# Reading a minibinder's interface with a host attachment protein

The starting design was a 75-residue minibinder that lay along a strand of its target, a host attachment protein from Paracoccaceae. All structures here were modeled, and every effect on binding is a prediction rather than a measurement.

Target sequence: MALLAKGIWIIAAGGERALFLENIGTPDKPKLSLHERAESDGTDMELADRPGRMQDTGKQQLSAMEMTDHDQLARDRFAAQVAAKINKLVTKKGIGRLIVVAPPHTLSVLRSEISDAARKTIMAEIDKDLTHHPLEKIGALVAADIDPL

Starting binder: PPSAAERLARAFRRAARRAGVDPRRRRAYVDDDGFFSARGAGSSTIRIRPSPSASDDELRPYARRLLRFLRRHRQ

Co-folded model of the target and the binder:
């Protein structure tokens, strides 16, 4: 049984970056083709969304806690954007088999935000952030986890 | 009848017993969404939904390869 078959898609996501990949190789020799790279706009957009709260309080301890919550909201919004892109891929391209690779919290948001149609296409989930590796290494790491030799 | 994920979990536990490995240390189980779940390298978790049509002849060697992989990544 080989899960990383030719034509399967891999969605590799982290808190700030997502890679939409297709295996155009074999399970033994994966070769990932990059279809899209998505990136978060970062914390600057989030700070602009909450300027009045920072002006009102002036409390540095609360500001540090708010920046932590603000960073989490940014990651949640980015994960929701990734989910929307996954939903479009399933609907418009008819992608039938997905592997999702993302840290645990990103996976949790993706599970809650993807459509039932997209949810049914997921063949495996790996709770890692692989978005900073070269594509060849991503393919090898995913294959090692789900199609070990 | 057992699902493919349940059959995979059975095959994994059998492979672990034959190899002298406690399958509870791998936390291998089938979750509420019907995925086979197990601990991979470095405490990370993998979830796998095998094809419903996967035969036991496919699942047994796959389970042995998963066990061998997890043993090599014991740290």
């Amino acid at each position: 049984m080989a899960l990383l078959a030719k034509g399967i898609w891999i969605i590799a996501a982290g808190g700030e970056r997502a890679l939409f990949l297709e295996n155009i190789g074999t399970p033994d020799k994966p070769k990932l083709s990059l279809h899209e790279r998505a990136e978060s706009d970062g914390t600057d957009m989030e700070l602009a969304d909450r300027p009045g709260r920072m002006q009102d309080t002036g409390k540095q301890q609360l500001s540090a806690m708010e920046m932590t919550d603000h960073d989490q909201l940014a990651r949640d919004r980015f994960a929701a954007q990734v989910a929307a892109k996954i939903n479009k891929l399933v609907t418009k391209k008819g992608i039938g088999r997905l592997i999702v690779v993302a840290p645990p919290h990103t996976l949790s948001v993706l599970r809650s935000e993807i459509s039932d149609a997209a949810r049914k296409t997921i063949m495996a989930e790996i709770d890692k952030d692989l978005t900073h590796h070269p594509l060849e290494k991503i393919g090898a790491l995913v294959a090692a986890d789900i199609d070990p030799l | 009848p057992p699902s493919a994920a349940e059959r995979l979990a059975r095959a994994f536990r059998r492979a672990a017993r034959r190899a002298g490995v406690d399958p509870r240390r791998r936390r291998a189980y089938v979750d509420d969404d019907g995925f086979f779940s197990a601990r991979g390298a470095g405490s990370s978790t993998i979830r796998i939904r095998p094809s419903p049509s996967a035969s036991d002849d496919e699942l047994r060697p796959y389970a042995r390869r998963l066990l061998r992989f997890l043993r090599r990544h014991r740290q």

The binder's third strand and following loop paired with the target, backbone to backbone: T45, R47 and R49 bonded to target D127, E125 and M123, respectively. Binder I46 rested against target I126 and D145, and binder I48 against target L3. Alongside, the binder's second helix covered target M1 and the C-terminal stretch from A144 to L149.

## 1. R47H/R49F/L59R

The R47H/R49F/L59R variant was predicted to lose much of its affinity. R47 had formed a salt bridge with target E125, R49 had hydrogen-bonded to the target backbone at R119, K120 and I122, and L59 had touched target M1. The candidate could not be placed reliably, so the cost of each change remained unknown.

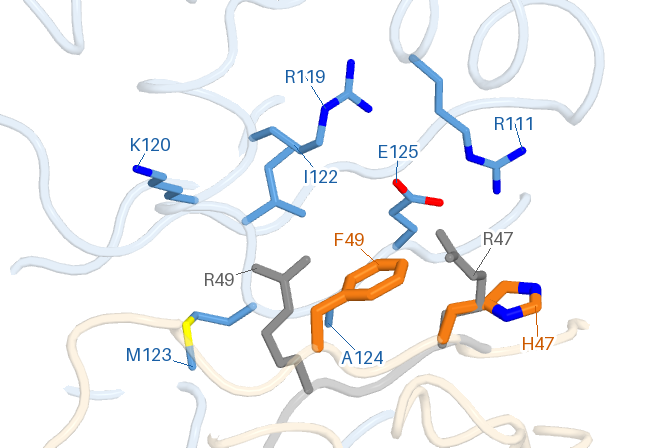
R49F and R47H near target R111, R119, K120, I122 and E125, with old side chains gray, new ones orange and target residues blue. Only one of the repeated predictions is pictured each time, with dashes for its possible hydrogen bonds; only those that persist from model to model count as bonds in the text.

## 2. S44H/P61A

With S44H/P61A in place, the modeled binder appeared to outbind the starting design by a wide margin. H44 kept serine's contact with target K128 and also reached target D145, forming a hydrogen bond. Position 61 had no lasting target contact either way, but removing a proline may have steadied the second helix. Both changes entered the working design.

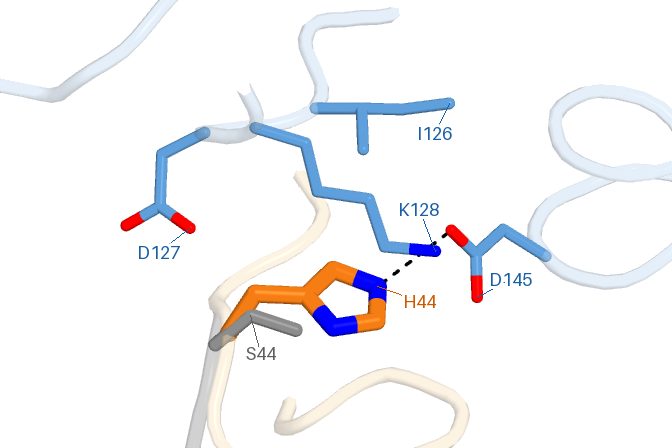
S44H beside target I126, D127, K128 and D145.

## 3. F35M/H44W/R65F

Engineering in F35M/H44W/R65F gave the target a looser predicted partner. M35 still met target I122, but W44 only grazed target D127, giving up histidine's contacts. F65 lay against target D145 through P148, without arginine's hydrogen bonds to the backbone of target M1 and P148. The new packing may not have repaid the lost polar contacts.

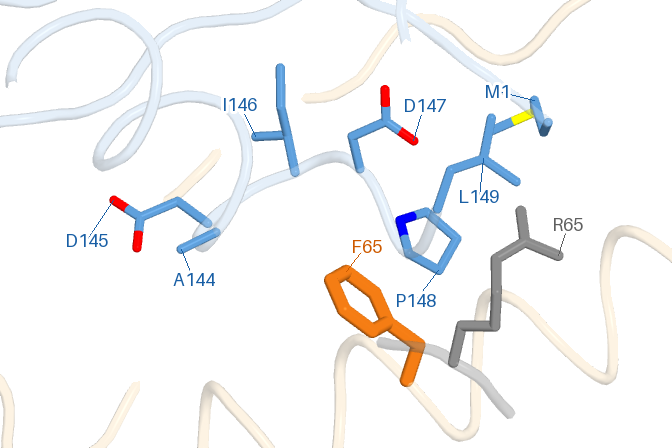
R65F near target M1 and A144 through L149.

## 4. R49Q/P50V/R65I

The R49Q/P50V/R65I variant suffered a large loss of computed affinity. Q49 bonded to the target backbone at R119, K120 and I122, but V50 lost proline's contact with target M1, and I65 exchanged hydrogen bonds for packing against target L3 and I146. The binder also shifted and H44 left target D145, suggesting that the damage spread beyond the changed sites.

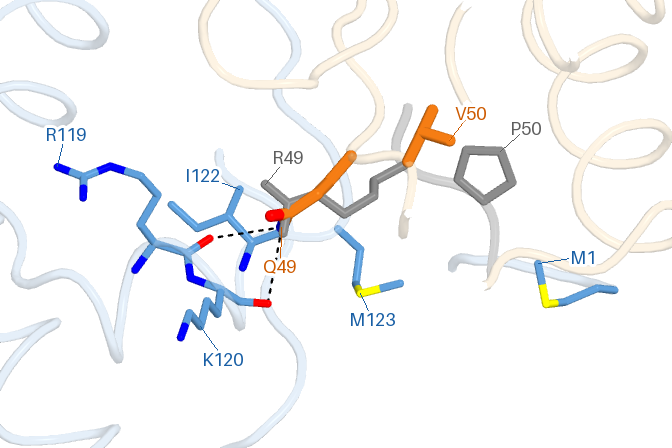
R49Q and P50V with target M1, R119, K120, I122 and M123.

## 5. H44E/I48W

Carrying H44E/I48W, the binder was predicted to fall far short of the working design. No dependable binding arrangement emerged. Glutamate may have been repelled by target D145, histidine's former partner, while tryptophan may have been too bulky for isoleucine's place beside target L3.

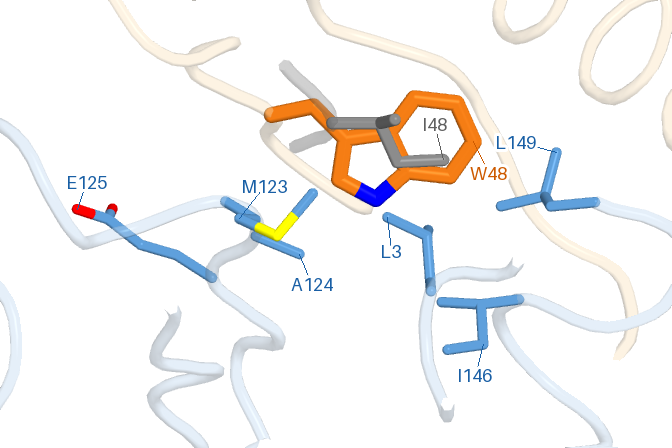
I48W among target L3, A124, I146 and L149.

## 6. R47L/R49G/R65M

Introducing R47L/R49G/R65M was expected to make a much looser partner, and its placement was uncertain. Leucine could not reproduce the salt bridge to target E125, glycine had no side chain to lay against target M123, and methionine lacked arginine's hydrogen-bond donors for target M1 and P148. Any of these could have mattered.

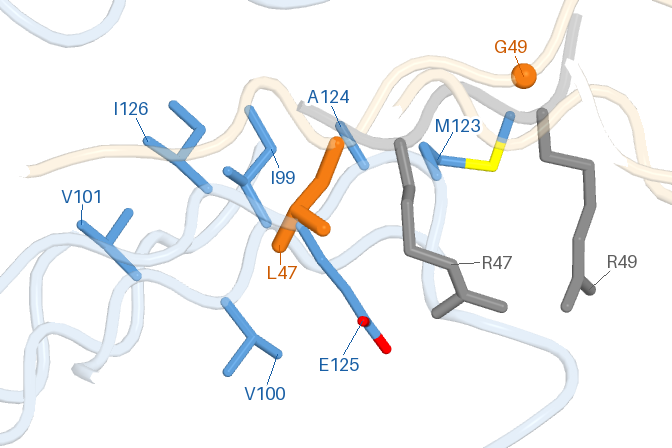
R47L and R49G, overlaid on the earlier design's pose, near target I99 through V101 and M123 through I126.

## 7. R13Y/S51E/S53D

The R13Y/S51E/S53D variant gained predicted affinity. In the binder's loop, S51 had only brushed target M1, whereas E51 settled against target M123, replacing packing from R49. Positions 13 and 53 had no stable target contact before or after. An acidic loop may have suited nearby target R97, though no change was tested alone. All three were carried forward.

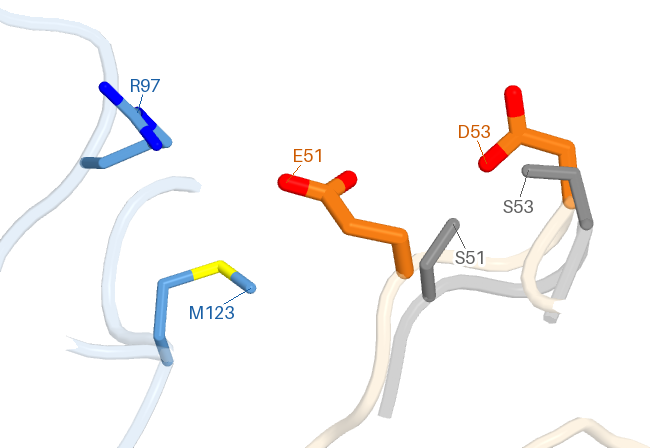
S51E and S53D with target R97 and M123.

## 8. A41K/R47Q

With A41K/R47Q, the binder appeared in the model to bind far more weakly than the working design, and it found no convincing position. A41 had hydrogen-bonded through its backbone to target D145, and lysine may have disturbed that loop. Glutamine at 47 remained polar but lacked the charge to pair with target E125.

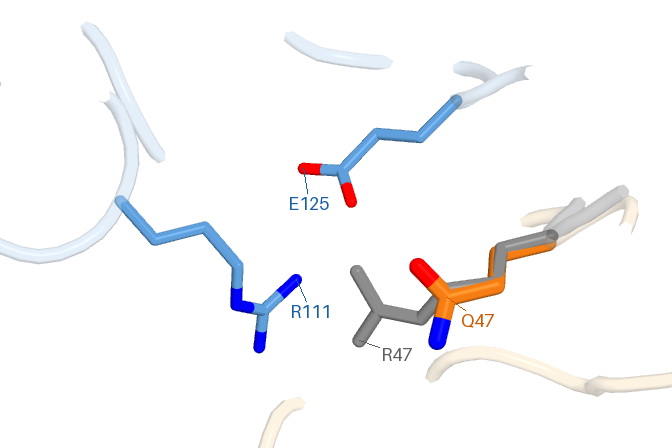
R47Q beside target R111 and E125.

## 9. H44K/E51A/F69I

Building in H44K/E51A/F69I left the target with a much weaker predicted partner. K44 still touched target D127 and K128 but missed D145, despite their opposite charges. A51 lost the contact with target M123, and I69 retained target P148 but not A144. The backbone pairing between T45 and target D127 also disappeared, suggesting a less secure strand.

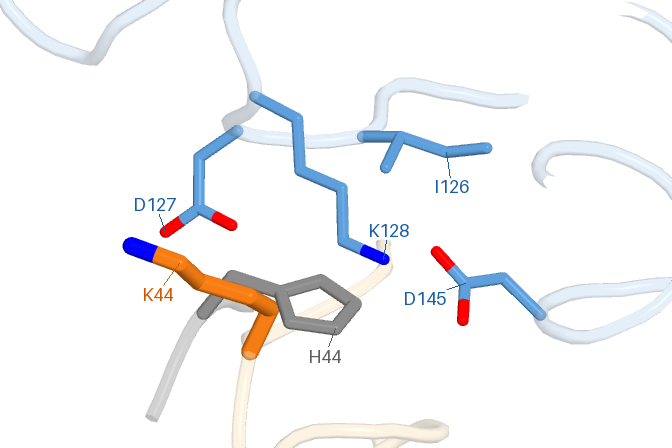
H44K near target I126, D127, K128 and D145.

## 10. H44S/Y62F/F69Y

The H44S/Y62F/F69Y variant's computed affinity dropped steeply. Returning to serine at 44 removed the bond to target D145. F62 touched target M1 and L3 but, lacking tyrosine's hydroxyl, no longer bonded to the backbone of target I146. Y69 left target P148 and gained a hydrogen bond to target K128, apparently too little compensation.

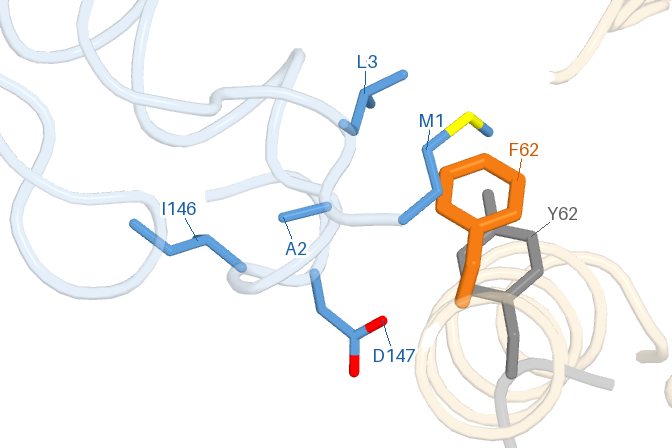
Y62F with target M1, L3, I146 and D147.

## 11. R47Y/I48M/E58Q

With R47Y/I48M/E58Q in place, predicted binding lagged far behind the working design. M48 added target A124 to its contact with L3, while Q58 gave up only a faint touch on target M1. Y47 preserved backbone pairing and packing with target E125 but lost the salt bridge. That made the missing charge a plausible cause, although Y62 also stopped packing against target I146.

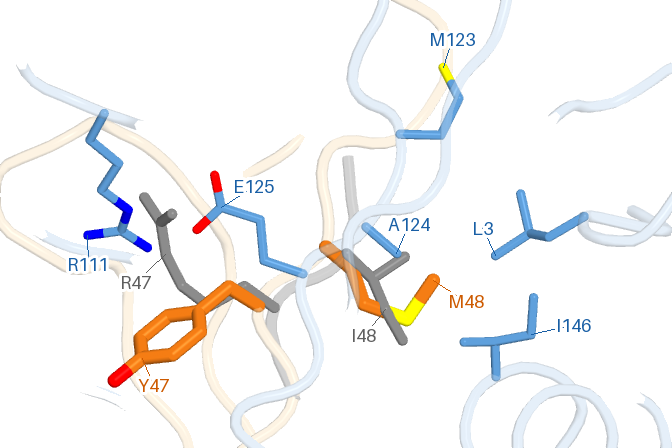
R47Y and I48M near target L3, R111, A124 and E125.

## 12. S37V/A41S/R49N

Adding S37V/A41S/R49N produced a far looser modeled partner. Position 37 stayed off the target, and S41 lost alanine's backbone bond to target D145. N49 still paired with target M123 but seemed too short for arginine's bonds to target R119, K120 and I122. A new salt bridge between binder D33 and target R111 did not rescue the candidate.

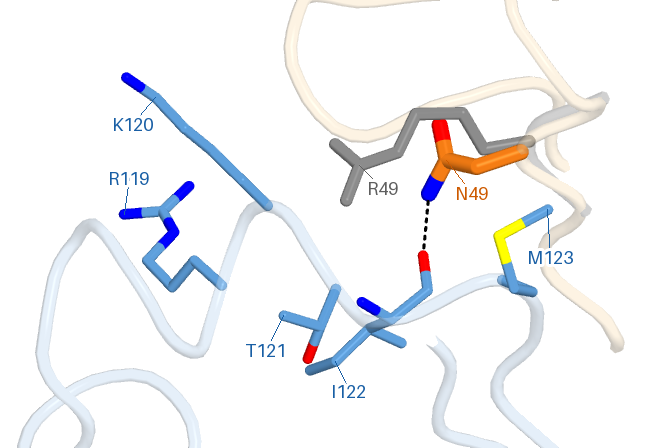
R49N beside target R119 through M123.

## 13. I48F/R65K/F69W

The I48F/R65K/F69W variant was predicted to gain affinity. Where I48 had touched only target L3, F48 also reached A124, I146 and L149. W69 left target A144, kept P148, added I146 and L149, and bonded to the backbone of D145. K65 gave up arginine's hydrogen bonds and joined Y62 and L66 around target L149.

Fuller burial of this hydrophobic patch probably outweighed the losses, which included the bond from H44 to target D145. This candidate became the working design.

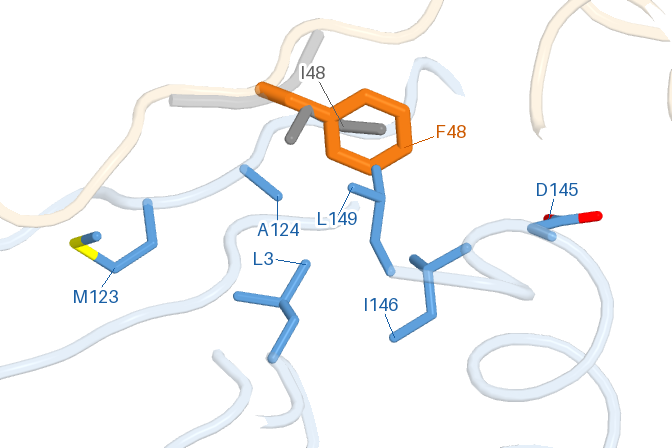
I48F among target L3, A124, I146 and L149.

## 14. I46A/R49F/H73N

Bearing I46A/R49F/H73N, the binder was computed to underperform the working design badly. Its placement was unreliable, leaving only the old contacts as clues. Alanine probably left a gap where I46 had met target I126 and D145, and phenylalanine could not supply arginine's side-chain hydrogen bonds. H73 had touched target D145 and bonded to the backbone of D147.

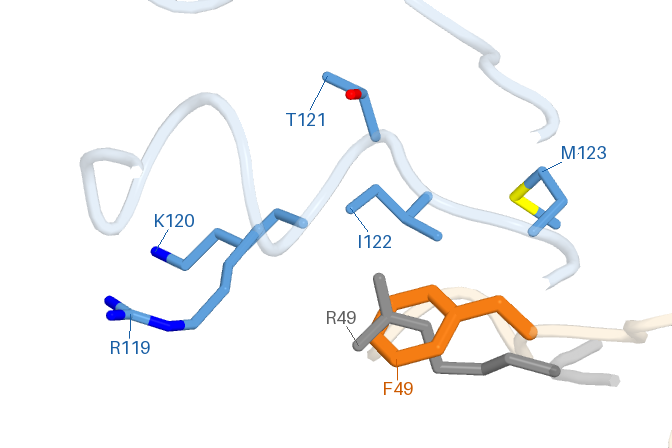
R49F, overlaid on the earlier design's pose, beside target R119 through M123.

## 15. F48I/R49N/K65R

Once F48I/R49N/K65R was introduced, the target had a much looser predicted partner. I48 lost target A124 and L149, and N49 no longer bonded to target R119 or K120. R65 recovered its bonds to target M1 and P148, but the binder shifted, and Y62 and L66 released target L149. The hydrophobic cluster seemed to have come apart.

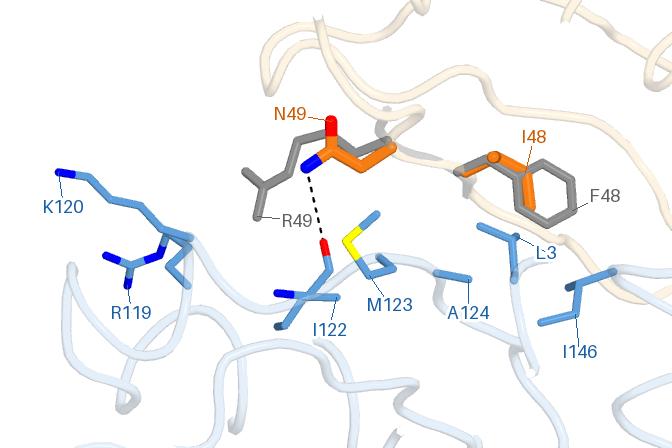
F48I and R49N with target L3, R119, K120, I122, A124 and I146.

## 16. P1S/F48I/W69L

The P1S/F48I/W69L variant lost a great deal of modeled affinity. Binder position 1 had no persistent target contact in either form. I48 touched only target L3, and L69 merely skimmed target A144 and D145. H44 regained its bond to target D145, which apparently could not make up for the lost aromatic packing.

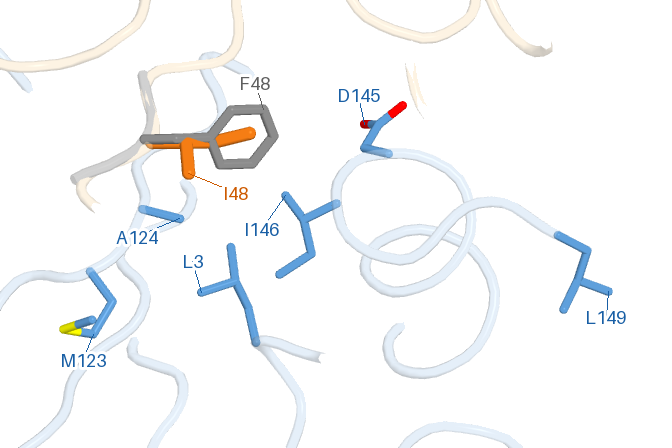
F48I near target L3, A124, I146 and L149.

## 17. H44Y/R68E/W69F

With H44Y/R68E/W69F in place, the binder was expected to bind far less well than the working design, and no trustworthy complex emerged. H44 had touched target K128, and R68 target P148. Glutamate may have been unwelcome near the target's acidic tail, while phenylalanine lacked tryptophan's breadth and its hydrogen-bond donor for the backbone of target D145.

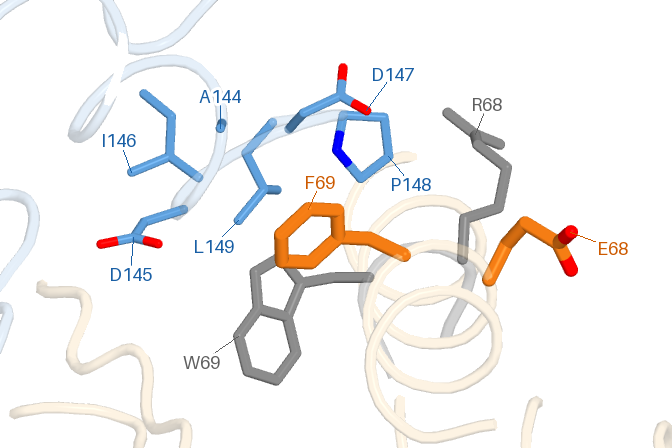
W69F and R68E, overlaid on the earlier design's pose, with target A144 through L149.

## What this target wants from a binder

Candidate 13 was the best overall, with predicted binding far better than the start. It carried R13Y/S44H/I48F/S51E/S53D/P61A/R65K/F69W, and its interface was modeled with confidence.

Final binder: PPSAAERLARAFYRAARRAGVDPRRRRAYVDDDGFFSARGAGSHTIRFRPEPDASDDELRAYARKLLRWLRRHRQ

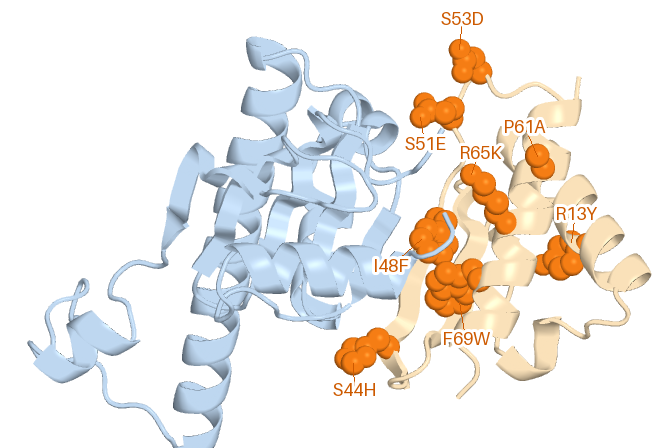
The final complex, with the target pale blue, the binder pale orange and side chains that differ from the start as orange spheres.

Because changes always came in groups, preferences at single positions remain inferences. The predictions favored backbone pairing with target M123, E125 and D127, supported by hydrophobic I46 and two arginines: R47 for target E125, and R49 for the target backbone at R119, K120 and I122. Glutamate suited position 51, where it finally formed a salt bridge with target R97.

They also favored aromatic F48 and W69 against target I146 and L149, with Y62, K65 and L66 closing around L149. Histidine at 44 together with alanine at 61 did well, although the histidine's bond to target D145 proved dispensable.

The predictions argued against replacing H44, R47 or R49, shrinking the aromatic pair, or adding acidic side chains near the target's acidic tail. Bulk alone was no guide, since candidates with tryptophan at 44 or 48 lost ground.